# Case Study: A Nanobody Against the RRP5 S1 Domain

The target is an S1 motif domain of the rRNA biogenesis protein RRP5 from *Arabidopsis thaliana*.

Target sequence: GSVVHAEITEIKPFELRVNFGNSFRGRIHITEVNDASTSDEPFAKFRVGQSISARVVAKPCHTDIKKTQLWELSVK

Starting nanobody, numbered sequentially along the chain: QVQLQESGGGLVQAGGSLRLSCAASGSSLSDYDVGWYRQAPGKEREFVAGIARKRPKRYADSVKGRFTISRDNDTVYLQMNSLKPEDTAVYYCAAKDYKYYRPDDDLFYWGQGTQVTVSS

A model of the two together, with the target as the first chain:
Amino acid sequence: GSVVHAEITEIKPFELRVNFGNSFRGRIHITEVNDASTSDEPFAKFRVGQSISARVVAKPCHTDIKKTQLWELSVK
Amino acid sequence: QVQLQESGGGLVQAGGSLRLSCAASGSSLSDYDVGWYRQAPGKEREFVAGIARKRPKRYADSVKGRFTISRDNDTVYLQMNSLKPEDTAVYYCAAKDYKYYRPDDDLFYWGQGTQVTVSS
Repeated sequence: GSVVHAEITEIKPFELRVNFGNSFRGRIHITEVNDASTSDEPFAKFRVGQSISARVVAKPCHTDIKKTQLWELSVK
Repeated sequence: QVQLQESGGGLVQAGGSLRLSCAASGSSLSDYDVGWYRQAPGKEREFVAGIARKRPKRYADSVKGRFTISRDNDTVYLQMNSLKPEDTAVYYCAAKDYKYYRPDDDLFYWGQGTQVTVSS
């Protein structure tokens, strides 16, 4: 539930990739972006390098411990 | 697990239309993000259009206003209007389970592809 400041590192077809907290990686799935279901350009206002406020909604999948972990974030 | 089959490709004149279909067998696609990708000879595969779980849609800039993605049960469609010769490519359907997002791999199930050829 915590709100974090995240920096967008990549804009993928179905998600934004972000860094936050100096060492954590996360993603914002397209379903977690406001108005995504009604827009043809749900990622149009986001840019690589942009800082955004996001809410932590889930922990990474633990089956990939230490390899690559993505926290689930939301901007809704 | 999920097997995808594309159909609807073919030869069409510039300005024409085609509708591609991507059908899943053995599983529901309701929890999948599904995308259309294309690859022309000598080029890298590129994203064309996608429809996510719960229906958000995205389009590549080159196809906006001409292509429409939609979903009906376990079939995903790509309606392609106002086709141009530069749309010529093999079109692939790909599906990724929303719940099994992995940062260092893209666990997509891929179809075999369908050829779209647009003549002048």

All structures and outcomes below were computed, not measured, and the predicted effects on binding may be mistaken.

## 1. p.Tyr59Phe + p.Asp104Gly

Scoring of p.Tyr59Phe + p.Asp104Gly against the target placed the predicted binding far below that of the incumbent, here the starting nanobody, which was kept. In the binder's CDR2, Tyr59 had made only slight contact with the target's Asp40; in CDR3, Asp104 had done the same with the target's Thr68. Phenylalanine removed a hydroxyl, and glycine removed an acidic side chain. The mutant's modelled placement was too uncertain to show new contacts, and the slight old ones do not explain so large a predicted loss.

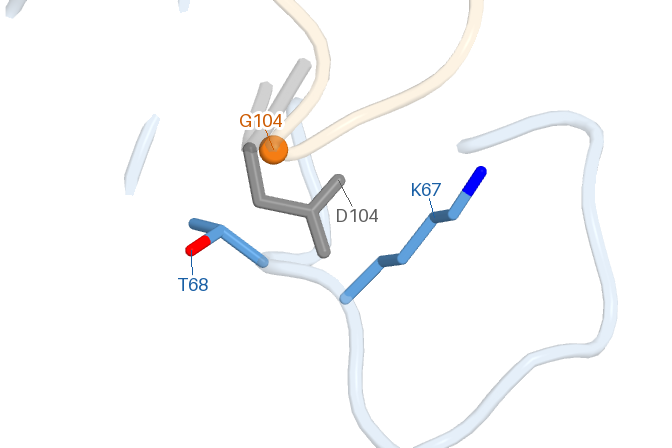
Close-up of p.Asp104Gly near the target's Lys67 and Thr68, with the old side chain in gray, the new one in orange and the target's residues in blue. Dashes in these pictures mark polar contacts in a single prediction; the text follows the consensus of the predictions, so the two can differ.

## 2. p.Arg58Trp + p.Asp106Tyr

The mutant with p.Arg58Trp + p.Asp106Tyr was predicted to bind the target less avidly than the incumbent, which stayed unchanged. Arg58, in CDR2, had hydrogen-bonded through its side chain to the backbone of the target's Lys12 and lain against Pro13, Ile30, Pro42 and Phe43. Asp106, in CDR3, had lightly touched the target's Lys12 and Arg17. The model gave no dependable view of either new side chain. Both substitutions removed a charge, and losing the acid beside two basic target residues may have contributed.

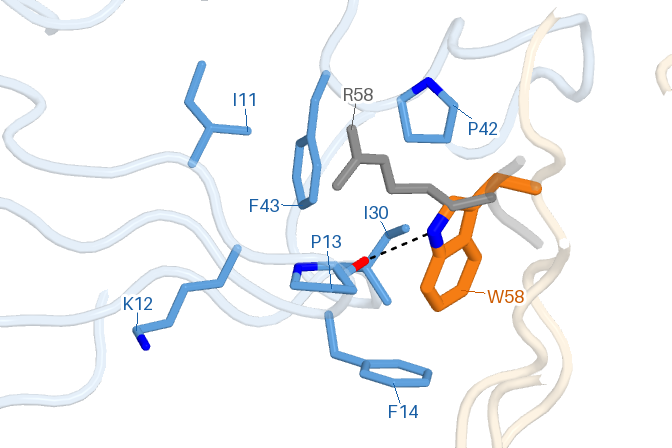
Close-up of p.Arg58Trp with the target's Ile11, Lys12, Pro13, Phe14, Ile30, Pro42 and Phe43.

## 3. p.Asp33Gly + p.Arg102Val

With p.Asp33Gly + p.Arg102Val in place, the mutant appeared, by prediction, to underperform the incumbent by a large margin, so neither substitution was carried forward. Asp33, in CDR1, had touched the target's Phe14 and His29 and hydrogen-bonded to His29. Arg102, in CDR3, had hydrogen-bonded to the target's Thr63 and formed a salt bridge with Asp64. Although the new interface could not be read reliably, neither glycine nor valine has a polar side chain to replace those links, which probably mattered. The two effects cannot be separated.

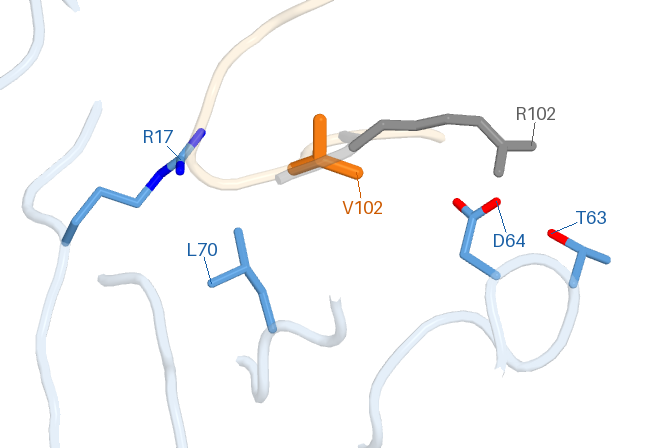
Close-up of p.Arg102Val, laid onto the earlier design's pose, with the target's Arg17, Thr63, Asp64 and Leu70.

## 4. p.Val34Gln + p.Lys96His

Scoring of p.Val34Gln + p.Lys96His against the target placed the mutant about level with the incumbent in predicted binding, and the incumbent was retained. In CDR1, Gln34 kept the slight contact that Val34 had made with the target's Phe14. In CDR3, Lys96 had sat near the target's Arg17, a pairing of like charges, whereas His96 made no steady contact. Elsewhere, the binder's Arg53 gained contact with His29, while Pro103 lost Gln69 and Phe108 lost Phe14. These small gains and losses may have offset one another.

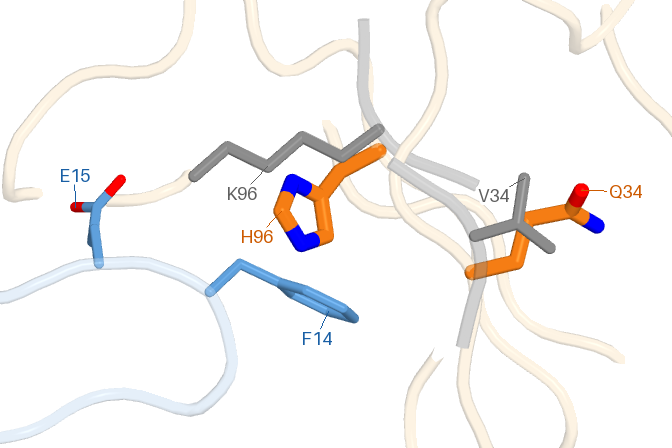
Close-up of p.Val34Gln and p.Lys96His with the target's Phe14 and Glu15.

## 5. p.Asp33Gly + p.Phe108Tyr

The mutant with p.Asp33Gly + p.Phe108Tyr was predicted to bind the target far less avidly than the incumbent, which remained in place. Asp33 had offered the target's His29 a hydrogen bond and contact, and had also touched Phe14. Phe108, in CDR3, had rested against Phe14 as well. Tyrosine kept the aromatic ring but added a polar hydroxyl; glycine left no side chain at all. With no trustworthy new pose, the loss could not be divided between them, though the missing Asp33 side chain is a plausible contributor.

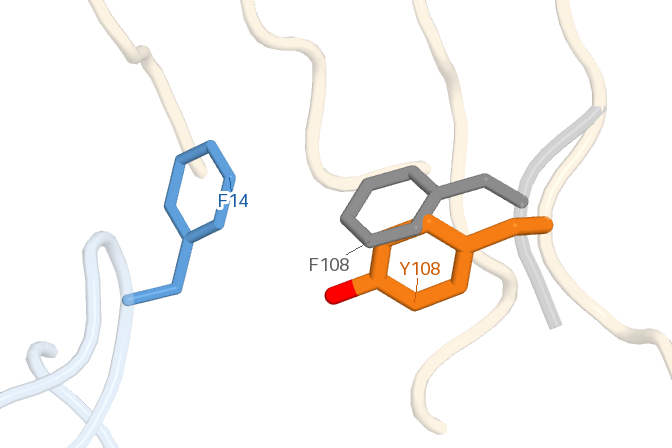
Close-up of p.Phe108Tyr, laid onto the earlier design's pose, with the target's Phe14.

## 6. p.Val34Ala + p.Lys54Arg

With p.Val34Ala + p.Lys54Arg in place, the mutant appeared to underperform the incumbent in predicted binding, and the incumbent was kept. Val34 had only brushed the target's Phe14, and Lys54, in CDR2, had only brushed Thr31 and Ser37. Alanine shortened the first side chain; arginine enlarged the second while preserving its positive charge. The model did not settle on a dependable arrangement for the mutant, and such light starting contacts do not account for the predicted loss.

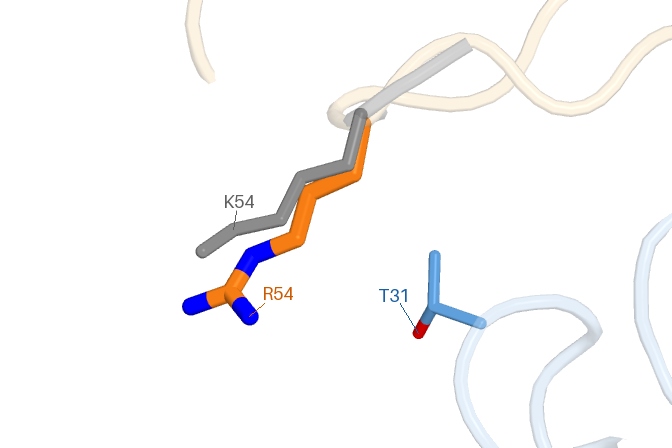
Close-up of p.Lys54Arg with the target's Thr31.

## 7. p.Tyr98His + p.Tyr101Phe

Scoring of p.Tyr98His + p.Tyr101Phe against the target placed its predicted binding about level with that of the incumbent, which was not replaced. Both positions lie in CDR3. Tyr98 had hydrogen-bonded through its backbone to the target's Arg27 and lain against His29; His98 also hydrogen-bonded to Arg27 and kept the His29 contact. Tyr101 had touched Arg27, Leu70 and Glu72, but Phe101 moved to Cys61. Meanwhile, the binder's Pro103 lost its backbone hydrogen bond to Arg17 and its contacts with Thr68 and Gln69, and Asp106 came near the like-charged Glu15. The contacts alone would not have suggested so even a result.

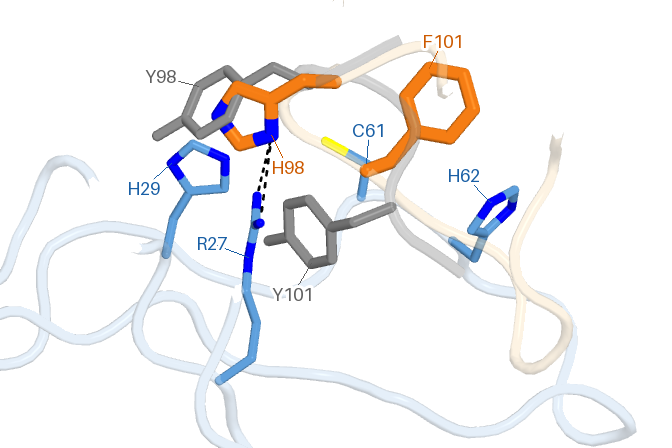
Close-up of p.Tyr98His and p.Tyr101Phe, with the old binder laid onto the new pose, beside the target's Arg27, His29, Cys61 and His62.

## 8. p.Gly50Lys + p.Ile51Asp

The mutant with p.Gly50Lys + p.Ile51Asp was predicted to bind the target much less avidly than the incumbent, which was left as it was. Gly50 and Ile51, neighbors in CDR2, had each made slight contact with the target's Phe14. The substitutions put a basic and an acidic side chain where there had been none and a hydrophobic one. No reliable new contacts could be read, but placing charges beside an aromatic target residue may have been unfavorable.

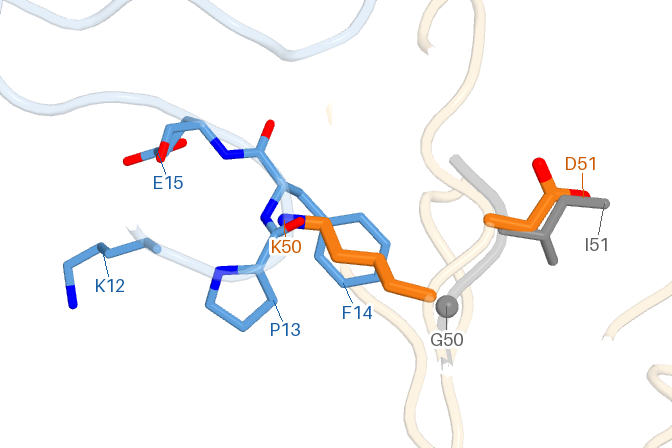
Close-up of p.Gly50Lys and p.Ile51Asp, laid onto the earlier design's pose, with the target's Lys12, Pro13, Phe14 and Glu15.

## 9. p.Tyr101Arg + p.Pro103Asp

With p.Tyr101Arg + p.Pro103Asp in place, the mutant appeared to outbind the incumbent, by prediction, and became the new incumbent. Tyr101 had lain against the target's Arg27, Leu70 and Glu72. Arg101 kept those contacts and added a salt bridge with Glu72, side-chain hydrogen bonds to the backbones of Lys59 and Leu70, and a backbone-to-backbone bond with Leu70. Pro103 had touched Thr68, Gln69 and Leu70; Asp103 kept Leu70, paired backbones with Thr68 and formed salt bridges with Arg17 and Arg25. The opposite charges probably helped, but the two substitutions were not tested apart.

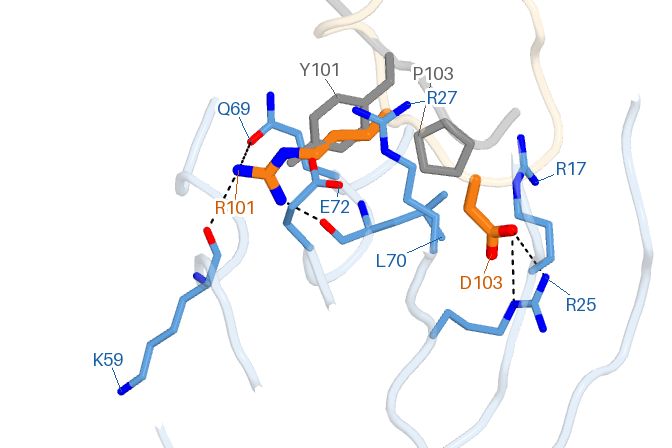
Close-up of p.Tyr101Arg and p.Pro103Asp with the target's Arg17, Arg25, Arg27, Lys59, Gln69, Leu70 and Glu72.

## 10. p.Ala52Ser + p.Pro56Ile

Scoring of p.Ala52Ser + p.Pro56Ile against the target placed the mutant above the incumbent in predicted binding, and both substitutions were carried forward. In CDR2, Ala52 had rested against the target's Phe14, while Ser52 made only light contact with Phe14, Ile30 and Thr31. Pro56 had touched Ile30, Thr31 and Ala36; Ile56 kept all three and added Ser37 and Pro42. Elsewhere, Asp33 lost its contact with His29, and Asp104 its salt bridge with Lys67. The larger hydrophobic surface of Ile56 may have outweighed those losses.

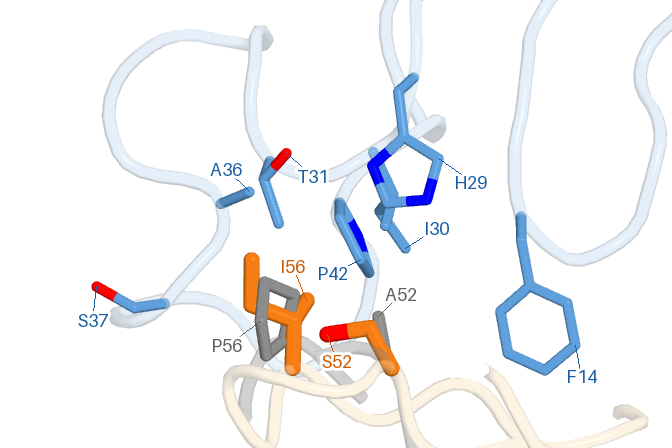
Close-up of p.Ala52Ser and p.Pro56Ile with the target's Phe14, His29, Ile30, Thr31, Ala36, Ser37 and Pro42.

## 11. p.Arg53Tyr + p.Arg102Ile

The mutant with p.Arg53Tyr + p.Arg102Ile was predicted to bind the target more avidly than the incumbent, and it took over that role. Arg53, in CDR2, had made no steady contact; Tyr53 lay against the target's His29 and Thr31. Arg102 no longer engaged Thr63 and Asp64 in this incumbent, but only grazed Arg17, Thr68, Gln69 and Leu70. Ile102 settled against Lys67 and Gln69. Removing a positive charge near Arg17 may have helped, as may the new Tyr53 contacts.

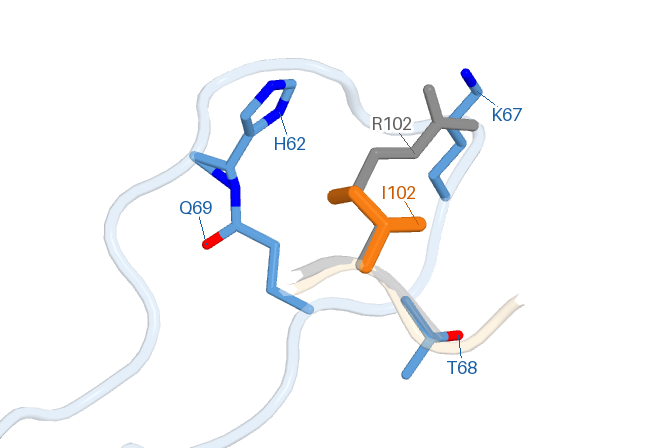
Close-up of p.Arg102Ile with the target's His62, Lys67, Thr68 and Gln69.

## 12. p.Tyr98Phe + p.Arg101Ser

With p.Tyr98Phe + p.Arg101Ser in place, the mutant appeared to underperform the incumbent in predicted binding, so the incumbent stood. Phe98 preserved both the backbone hydrogen bond to the target's Arg27 and the contact with His29. Ser101 kept the backbone pairing with Leu70 and hydrogen-bonded to Glu72, but lost the salt bridge with Glu72, the links to the Lys59 and Leu70 backbones, and the broader contacts. The short, uncharged serine is therefore the likelier source of the loss, though it was not isolated.

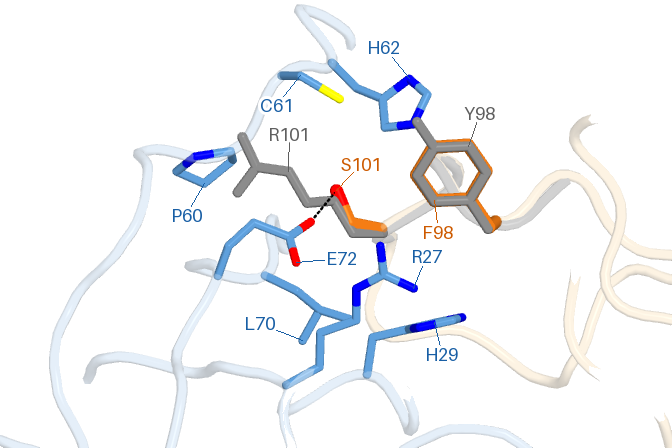
Close-up of p.Tyr98Phe and p.Arg101Ser with the target's Arg27, His29, Pro60, Cys61, His62, Leu70 and Glu72.

## 13. p.Asp33Leu + p.Asp106Gln

Scoring of p.Asp33Leu + p.Asp106Gln against the target placed the mutant far below the incumbent in predicted binding, and neither substitution was kept. Asp33 had touched Phe14 and hydrogen-bonded to His29 on the target. Asp106 had lain against Lys12 and formed a salt bridge with Arg17, despite sitting near the like-charged Glu15. No new pose could be trusted, but uncharged glutamine cannot form that salt bridge, and leucine's side chain cannot hydrogen-bond to His29. Either loss may have contributed.

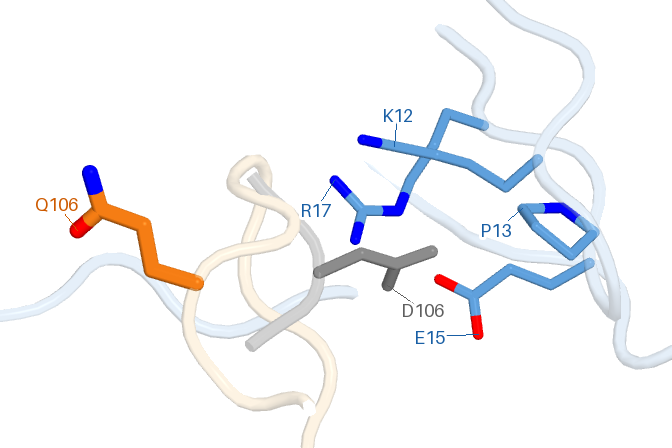
Close-up of p.Asp106Gln, laid onto the earlier design's pose, with the target's Lys12, Pro13, Glu15 and Arg17.

## 14. p.Tyr53Leu + p.Tyr98Leu

The mutant with p.Tyr53Leu + p.Tyr98Leu was predicted to bind the target far less avidly than the incumbent, which was retained. Leu53 made only light contact with His29 and Thr31, where Tyr53 had lain firmly. Leu98 kept the backbone hydrogen bond to Arg27 and the contact with His29. Around them, the binder's Arg58 lost its bond to the Lys12 backbone and its contact with Phe43, though it gained Phe14, as did Ser52; Arg101 no longer lay against Arg27. Replacing two aromatic side chains with smaller leucines may have weakened the fit.

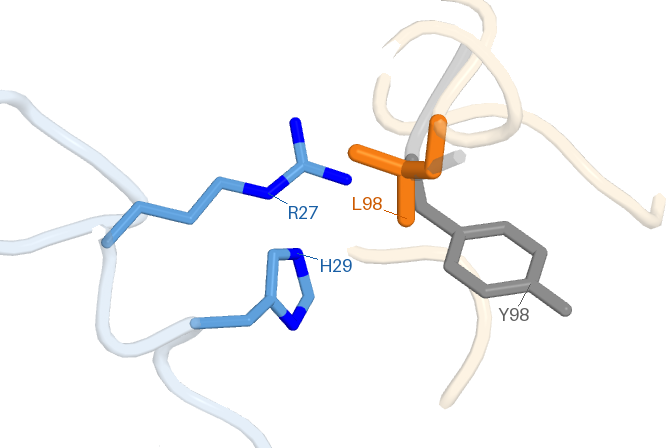
Close-up of p.Tyr98Leu with the target's Arg27 and His29.

## 15. p.Lys57Thr + p.Asp103Glu

With p.Lys57Thr + p.Asp103Glu in place, the mutant appeared to match the incumbent closely in predicted binding, and the incumbent was kept. In CDR2, Lys57 had lightly touched Ser39, Asp40 and Pro42, and Thr57 retained only Pro42. Glu103 preserved the salt bridges with Arg17 and Arg25 and the backbone pairing with Thr68, and gained a backbone hydrogen bond to Arg17. In exchange, Tyr98 lost its contact with His29, and Tyr100 its backbone bond to Arg27. Keeping the acidic charge at position 103 may explain why little changed.

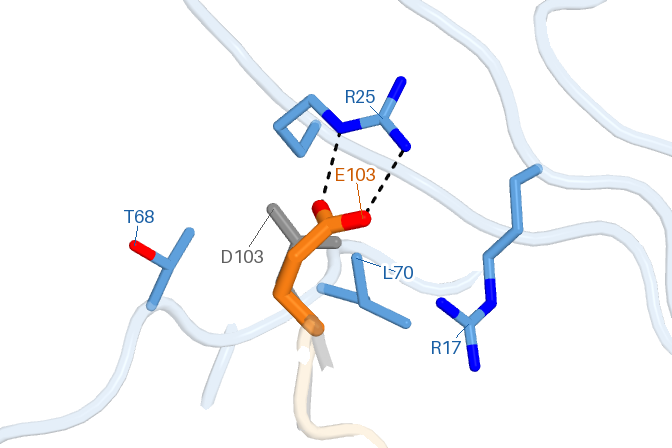
Close-up of p.Asp103Glu with the target's Arg17, Arg25, Thr68 and Leu70.

## 16. p.Ile56Trp + p.Arg101Trp

Scoring of p.Ile56Trp + p.Arg101Trp against the target placed the mutant far below the incumbent in predicted binding, so the incumbent remained. Trp56 held all of Ile56's contacts with Ile30, Thr31, Ala36 and Ser37 and added Asn34 and Pro42. Trp101 still touched Arg27, Leu70 and Glu72, reached Cys61 and hydrogen-bonded to the Leu70 backbone, but lost the Lys59 link and the salt bridge with Glu72. The missing positive charge at position 101 probably hurt, although the bulk at position 56 cannot be excluded.

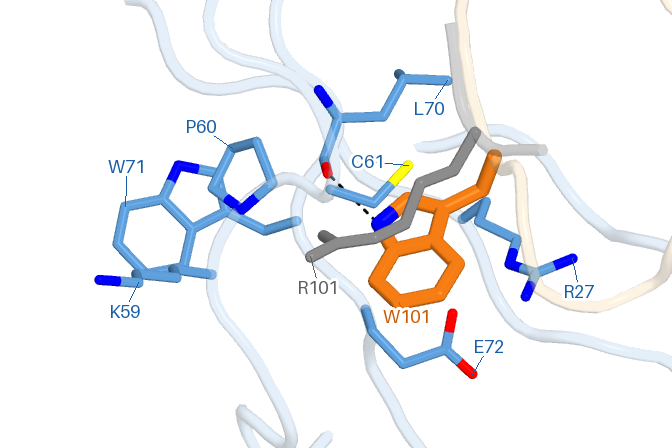
Close-up of p.Arg101Trp with the target's Arg27, Lys59, Pro60, Cys61, Leu70, Trp71 and Glu72.

## 17. p.Ile56Ser + p.Arg58Tyr

The mutant with p.Ile56Ser + p.Arg58Tyr was predicted to bind the target less avidly than the incumbent, which was not displaced. Ser56 kept Ile30 and Ala36 but lost Thr31 and Ser37. Arg58 had hydrogen-bonded to the backbones of Lys12 and Pro13; Tyr58 kept only the Pro13 bond, and exchanged contact with Phe43 for Pro13 and Phe14. Serine's smaller, more polar side chain may suit this hydrophobic patch less well, but the loss of Arg58 is an equally possible cause.

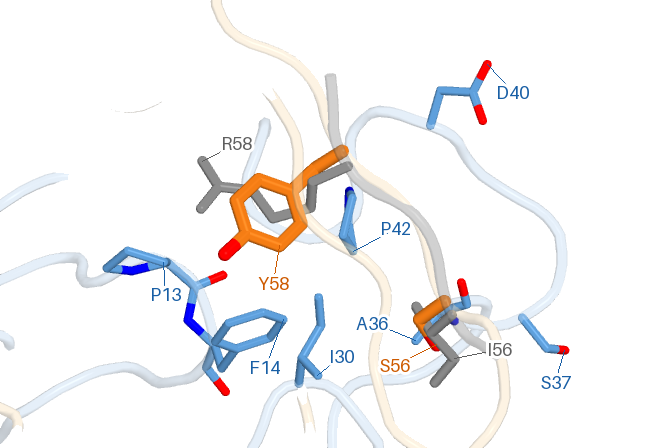
Close-up of p.Ile56Ser and p.Arg58Tyr with the target's Pro13, Phe14, Ile30, Ala36, Ser37, Asp40 and Pro42.

## The final design

The overall best was the mutant from the eleventh trial, carrying p.Ala52Ser + p.Arg53Tyr + p.Pro56Ile + p.Tyr101Arg + p.Arg102Ile + p.Asp103 in place of Pro103. Its predicted binding was far better than that of the starting nanobody.

Final nanobody: QVQLQESGGGLVQAGGSLRLSCAASGSSLSDYDVGWYRQAPGKEREFVAGISYKRIKRYADSVKGRFTISRDNDTVYLQMNSLKPEDTAVYYCAAKDYKYRIDDDDLFYWGQGTQVTVSS

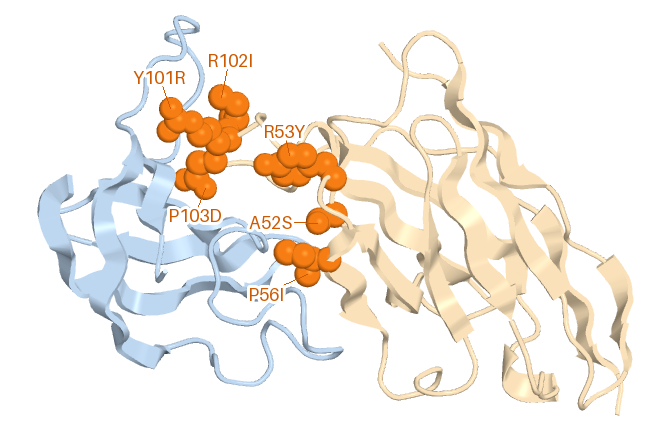
The whole final complex, with the target in pale blue, the binder in pale orange and the side chains that differ from the start shown as orange spheres.

## What this target wants from a binder

The predictions favored charge matched to charge in CDR3. Position 101 did best with arginine, facing the target's Glu72; serine and tryptophan both accompanied losses. Position 103 suited an acid facing Arg17 and Arg25, with aspartate and glutamate about equal. Aspartate was also favored at 106, near Lys12 and Arg17, since tyrosine and glutamine both came with losses.

In CDR2, position 56 favored a mid-sized hydrophobic side chain against Ile30, Thr31 and Ala36: isoleucine accompanied a gain, serine and tryptophan losses. Arg58 was best left alone, as neither aromatic replacement held up. Tyrosine at 53 looked better than arginine or leucine. In CDR1, every mutant that lost Asp33, the partner of His29, fell far behind.

Position 102 depended on its surroundings: valine appeared in a poor early mutant, isoleucine in a better later one. Position 98 seemed more tolerant, since histidine and phenylalanine kept its main contacts. The predictions also advised against charges at 50 and 51, beside Phe14. Because every mutant carried two new substitutions, all these lessons remain provisional.